Mutating a minibinder against a bacterial NTPase

The target is an NTPase, or possibly one domain of it, from a Deltaproteobacteria bacterium. Its binding site is rich in arginine and lysine and includes a small hydrophobic patch.

Target sequence: MKKKIFITGKPRVGKTTLVKKILSSLPGVRVEGFYTEEVREGGRRVGFILKTTSGESFPLASLSGASPYRVGRYRVFLDGLDEVVRRMEESRGEADLLVIDEVGKMECFSETFVKFVRALLESEETVLLGTVALKGSGLIEEVKGHPSVDLVTLTEENREAVSGTLLPRLRRLLEGKGSISS

Starting binder: MSEVFDFLEEVAKKYDEDMEKKVKFLRAVYENPEELEKLPPETRKELLEMLELLREIADSGPPSQDQIESIDFIVFDLEDMVKYALKKKEEEEQ

Computed backbone of the complex, before any changes:
């Protein structure tokens, strides 16, 4: 059974929601990682933040601020992501499960992040639940084609079915690792 | 700007149907003066600025994979921005 599960799908199809639902059903599991979330003011998207599984938030992108990195209207800030990666590297040996939401265009500006994800894909011990952009290049395509990755495509039509199969698969991986009791 | 939208539709047709729908939506709004006037001034300015960026990409020849990915994100973001503005305008008129 492959130890890296990545969910792909169109923006706003519910990838992050599914990841959070799965995590809420794994009590006692030591999780390290982050989610990428939109920031809206009065319904208008003004940026993106990283929210760690421990509850901290870091800016990822905003309509304002200084940065040489841009995607569309947004400036992309790498400092927060690089700090999150550093923390994950320090704690990965003690974590039962790593979470990465998302391997996407903004995150892939960080060489630190790219190198980290590549190292995780090569690790035989790491159990990883992630999301990856539906379309892209570089690391995005590497993740989707990597032999260690079990890639799941989420659609509006299969959301319930995918939800019902991913949690038991992840539990089996974590039980085999000795991270949870049956 | 007709040429920019022709370029965007060609890119989207080869890339993904969802992107193509967004491009057609944006084109319909831009080419209809009544719809375009519904957008707040800041929204119109941002739309026009991003369309000009896309025109520069179109004028530079066939887009690279990185440029196609950038175009896809811009289209996604513009569609979200324009839909929100039109929905808010519709609510104000009820």

The 94-residue binder works mainly through helix 5. Its Phe73 sits against the patch formed by target Phe48, Val71, Tyr74 and Met106, while its Glu69, Asp77 and Asp80 pair with basic side chains. Each step mutates the parent sequence, meaning the best design so far. All structures and effects here are model predictions, untested by experiment.

Q: Is predicted binding stronger or weaker with E69R, I74F and D80N?

A: Much weaker, and the binder cannot be placed reliably. In the parent's helix 5, Glu69 pairs with target Lys105, Ile74 touches target Gly72, and Asp80 pairs with target Arg12, Arg40 and Arg45. Losing negative charge probably hurts, although the mutations cannot be judged separately.

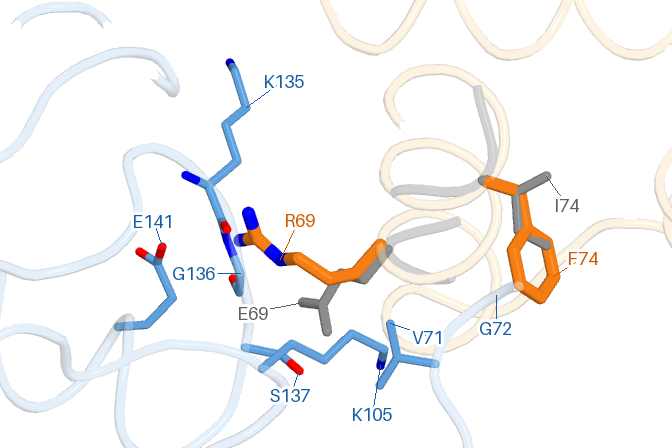
E69R and I74F overlaid on the parent's pose near target Gly72 and Lys105, with old side chains gray, new ones orange and target residues blue. Here and below, any dashes link polar atoms that lie close in one sampled model; the text goes by what most predictions agree on, which may be fewer bonds.

Q: Is the D16S, E69I, S70D variant predicted to bind less or more avidly than the parent sequence?

A: More avidly, and it becomes the parent sequence. The binder shifts, and where its Ser70 only grazes target Lys105, Asp70 forms a salt bridge and also hydrogen-bonds to the target's Gly72 backbone. Binder Ile69 rests against Lys105 in place of the glutamate's salt bridge, and binder loop residue Ser16 meets target Lys10. The acid may be better placed at 70, but no mutation earns sole credit.

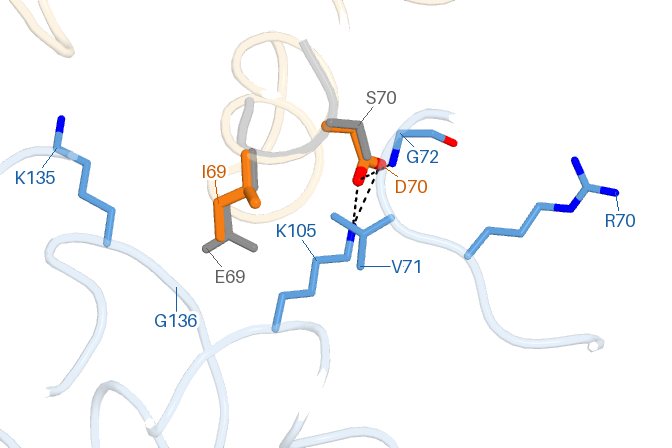
E69I and S70D near target Gly72 and Lys105, with the old binder overlaid on the new pose.

Q: Should D77N be avoided?

A: Yes, predicted binding drops sharply, leaving no dependable pose. Binder Asp77 forms a salt bridge with target Arg45 and a hydrogen bond with target Tyr74. Asparagine is similar in size but neutral, which suggests that the charge matters.

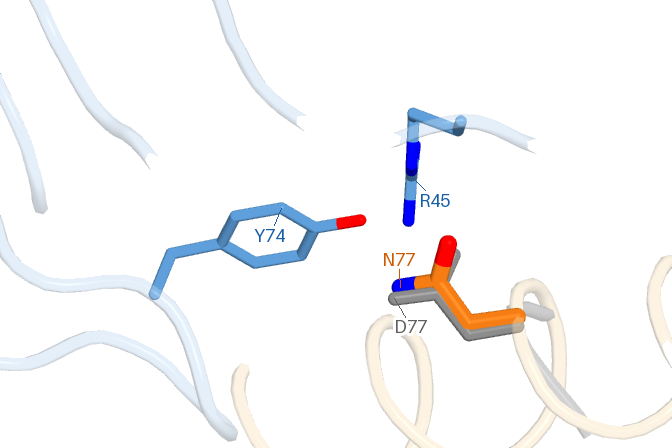
D77N overlaid on the parent's pose beside target Arg45 and Tyr74.

Q: Could F73Y give the binder a tighter hold?

A: No, the modelled hold stays similar, and the parent sequence stands. Both rings touch target Arg45, Phe48, Val71, Tyr74 and Met106, so the patch seems to tolerate the added hydroxyl.

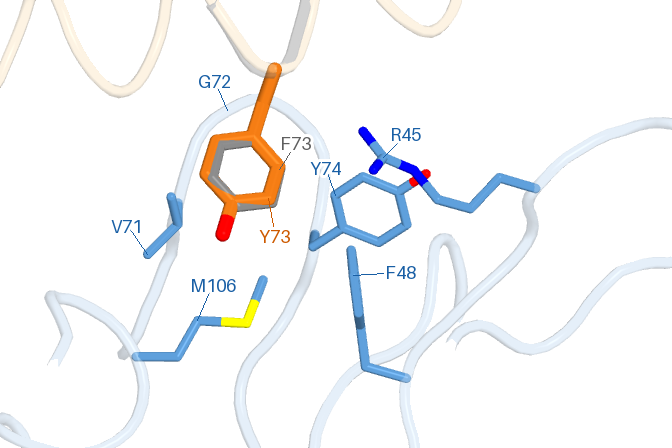
F73Y among target Phe48, Val71, Tyr74 and Met106.

Q: Does D70P leave the target bound more firmly?

A: No, far less firmly in the prediction. Proline touches target Val71 and Lys105 but lacks the aspartate's salt bridge and hydrogen bond. The binder shifts, and its Asp18 loses a bridge to target Arg12. Proline may also distort helix 5.

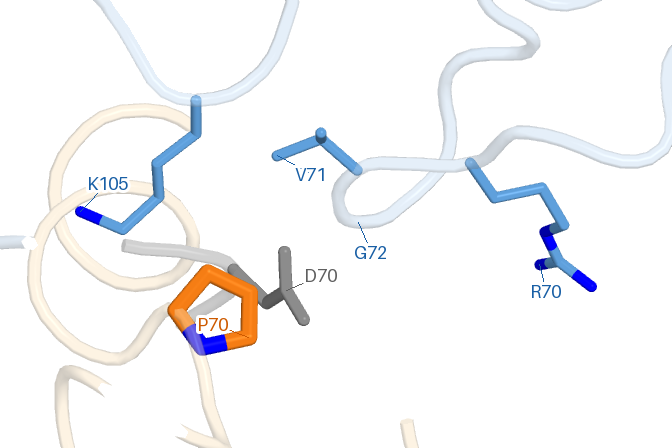
D70P beside target Val71, Gly72 and Lys105.

Q: How do T43I, F73I and D80N alter the interaction?

A: The computed interaction is greatly diminished, with no trustworthy placement. In the parent, Thr43 on helix 4 brushes target Arg44, Phe73 covers the hydrophobic patch, and Asp80 pairs with target Arg40. Losing the ring, the charge or both could explain the result.

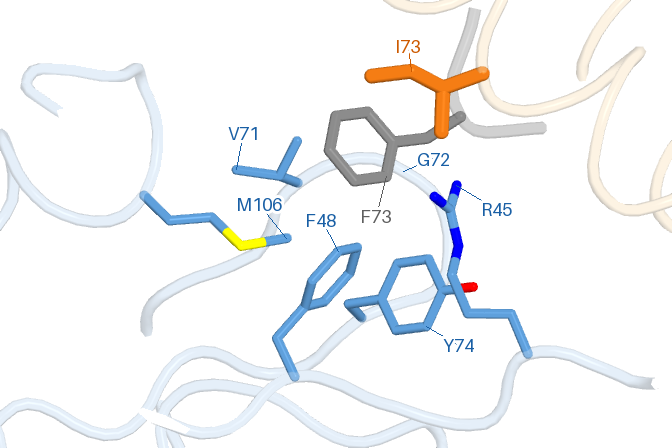
F73I among target Phe48, Val71, Tyr74 and Met106.

Q: Which word fits the E46Y variant's predicted binding, stronger or weaker?

A: Weaker by a wide margin, and the pose becomes uncertain. Binder Glu46, on helix 4, forms a salt bridge with target Arg73, which a bulky, neutral tyrosine presumably cannot replace.

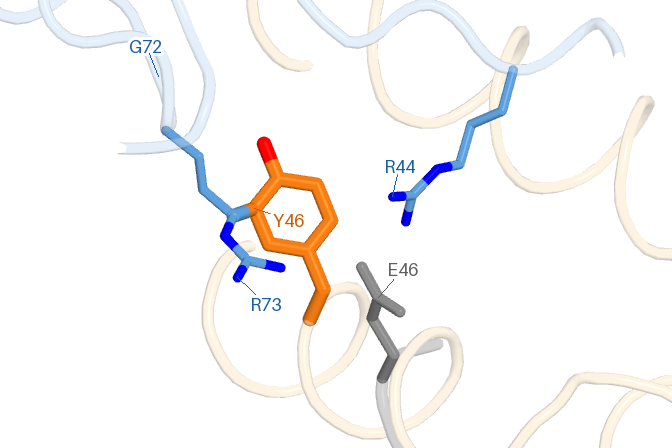
E46Y near target Arg44 and Arg73.

Q: Does the Y15R, D70F variant bind less or more avidly in the model?

A: Far less avidly, with no clear bound position. Binder Tyr15, on helix 1, lies against target Pro11 and Lys135, where arginine could meet repulsion. Phenylalanine at binder position 70 removes the acid that engages target Lys105 and Gly72. Either change could be responsible.

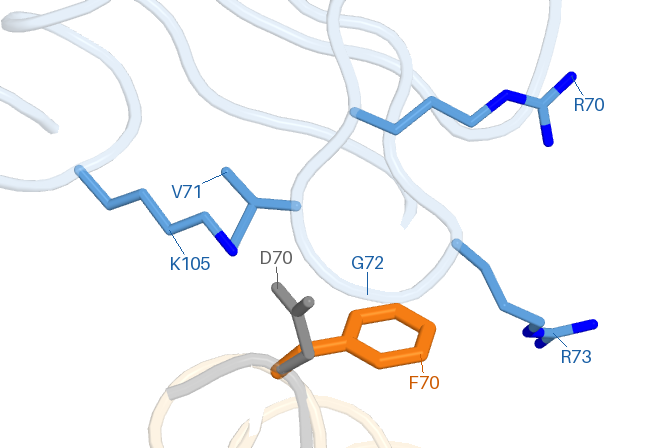
D70F overlaid on the parent's pose near target Gly72 and Lys105.

Q: Is D77E a mutation to avoid?

A: Yes, expected binding falls steeply, and no reliable complex emerges. Glutamate keeps the charge but is one methylene longer. Taken with D77N, this suggests that target Arg45 and Tyr74 need a carboxylate at aspartate's reach.

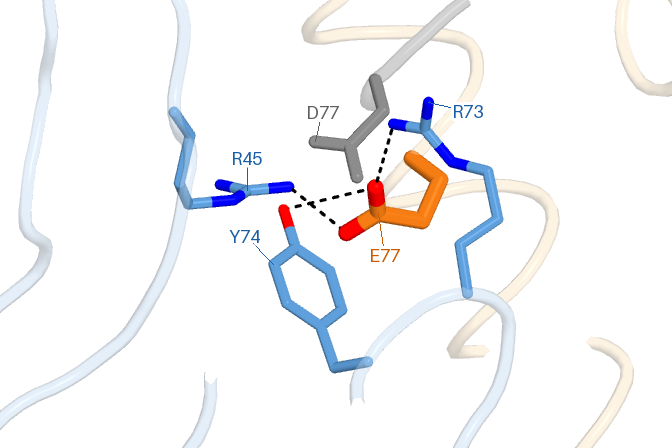
D77E beside target Arg45, Arg73 and Tyr74.

Q: Could D72E tighten the binder's hold?

A: Yes, the predicted hold is tighter, and this becomes the parent sequence. On helix 5, Asp72 pairs with target Arg12, whereas Glu72 leans against target Pro11. Binder Phe76 also gains contact with Pro11, and binder Asp18 switches its salt bridge from Arg12 to target Lys10. Contacts are both lost and gained, so they do not clearly explain the improvement.

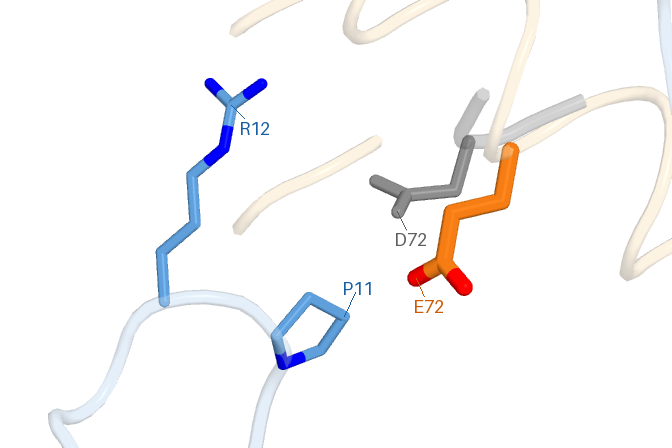
D72E beside target Pro11 and Arg12.

Q: Do E46R, F73W and Y84F leave the target more firmly bound?

A: No, much less firmly in the model, which finds no convincing pose. Binder Glu46 pairs with target Arg44 and Arg73, so arginine there probably repels them. Tryptophan may crowd the patch, and binder Tyr84, against target Gly42 and Gly43, loses its hydroxyl. The individual costs are unknown.

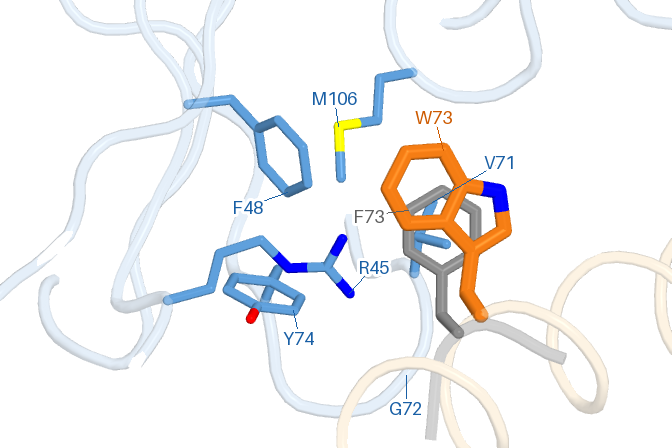
F73W among target Phe48, Val71, Tyr74 and Met106.

Q: What do Y15I, D18E and M81E do to the interaction?

A: The predicted interaction is greatly diminished. Binder Ile15 scarcely reaches target Lys135, which Tyr15 contacts directly, and binder Glu18 lacks the aspartate's salt bridge to target Lys10. Binder Glu81 keeps methionine's contact with target Arg44 and adds a bridge to target Arg73, apparently too little to compensate.

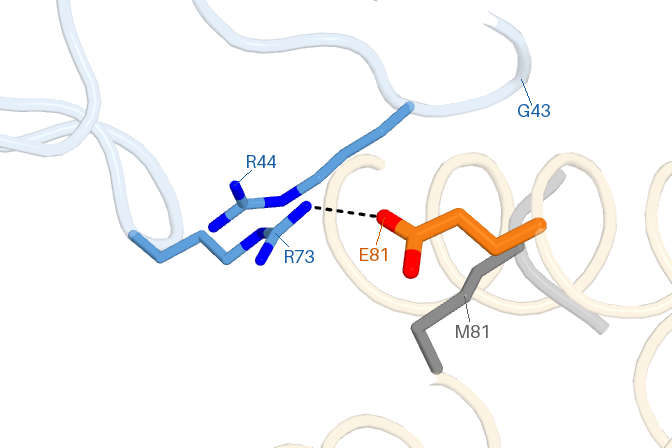
M81E near target Gly43, Arg44 and Arg73.

Q: Is modelled binding stronger or weaker with K21E?

A: Neither; it is about equal, and the mutation is not kept. Position 21, on binder helix 2, makes no lasting target contact with either side chain. Contacts around target Lys135 rearrange without evident benefit.

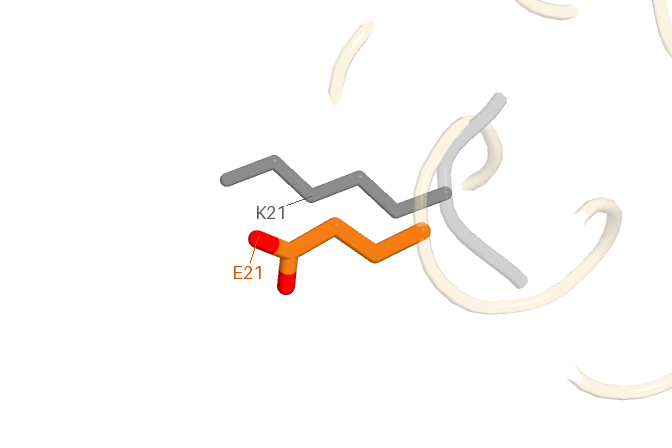
K21E, with no target residue near enough to draw.

Q: Is the F73I, D80E, Y84F variant expected to bind less or more avidly?

A: Much less avidly. Of the target's patch, binder Ile73 reaches only Val71, and binder Phe84 retains target Gly43 but loses Gly42. Binder Glu80 keeps the bridges to target Arg12 and Arg40 and adds Arg45. Lost packing is a plausible cause, though this step does not isolate it.

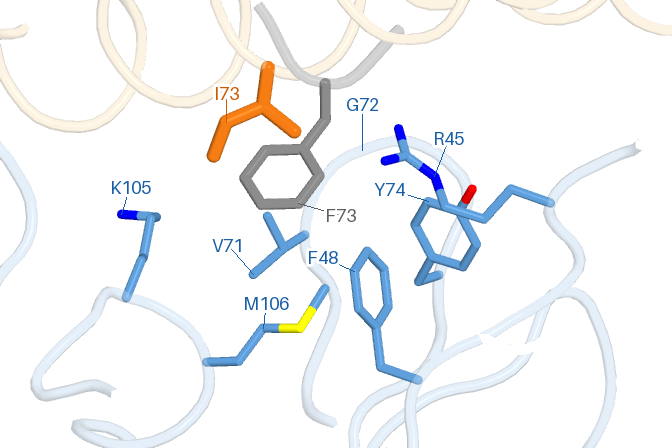
F73I with target Phe48, Val71, Tyr74 and Met106.

Q: Should the combination of L47M and F73Y be avoided?

A: No, it boosts predicted binding and becomes the parent sequence. Binder Tyr73 keeps the patch covered and lies against target Arg45, replacing a hydrogen bond from the Phe73 backbone. Position 47, on binder helix 4, has no persistent target contact before or after. F73Y alone is neutral in an earlier parent, so Met47 may help indirectly, but the contacts leave the gain unexplained.

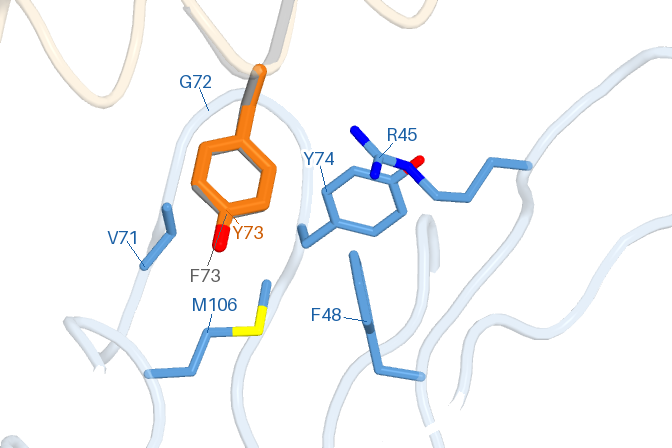
F73Y beside target Arg45, Phe48, Val71, Tyr74 and Met106.

Q: Could D80N with M81F give a tighter hold?

A: No, the computed hold is far looser. Binder Asn80 trades salt bridges to target Arg12 and Arg40 for a hydrogen bond to the target's Gly43 backbone. Binder Phe81 only skims target Arg44, which methionine rests against. Both losses may contribute.

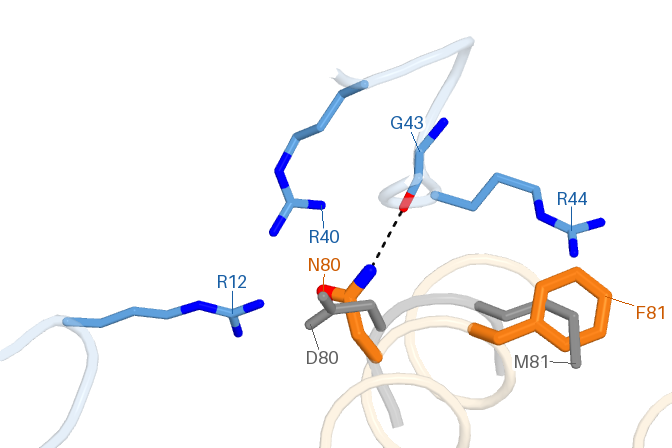
D80N and M81F near target Arg12, Arg40, Gly43 and Arg44.

The best design carries D16S, L47M, E69I, S70D, D72E and F73Y. It is predicted to bind far better than the starting binder, with a confidently modelled interface.

Final binder: MSEVFDFLEEVAKKYSEDMEKKVKFLRAVYENPEELEKLPPETRKEMLEMLELLREIADSGPPSQDQIIDIEYIVFDLEDMVKYALKKKEEEEQ

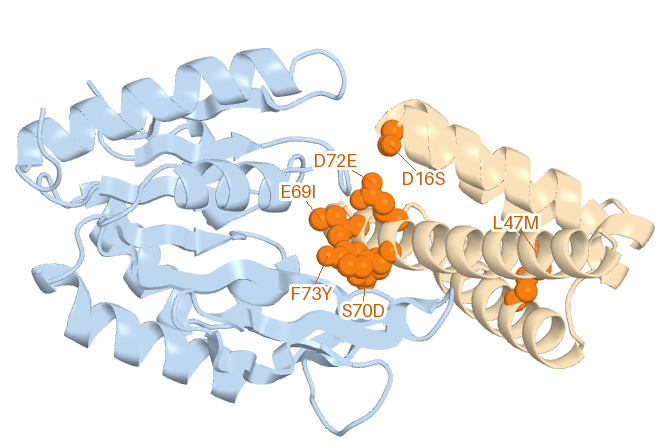
The final complex, with the target pale blue, the binder pale orange and side chains that differ from the start as orange spheres.

The predictions favor an acidic helix 5 with an aromatic ring at its center. Phenylalanine or tyrosine at binder position 73 covers the hydrophobic patch. Around it, binder Asp70 engages target Lys105 and Gly72, binder Asp77 engages target Arg45, Arg73 and Tyr74, and binder Asp80 engages target Arg12 and Arg40. Length appears to matter, since the binder does better with glutamate at 72 but aspartate at 77. From other helices, binder Glu46 pairs with target Arg44 and Arg73, while binder Tyr15 and Asp18 meet target Lys135 and Lys10, respectively.

The predictions argue most directly against proline at binder position 70, tyrosine at 46, and asparagine or glutamate at 77. Asparagine at 80 and isoleucine or tryptophan at 73 also look unfavorable, though they appear only alongside other mutations.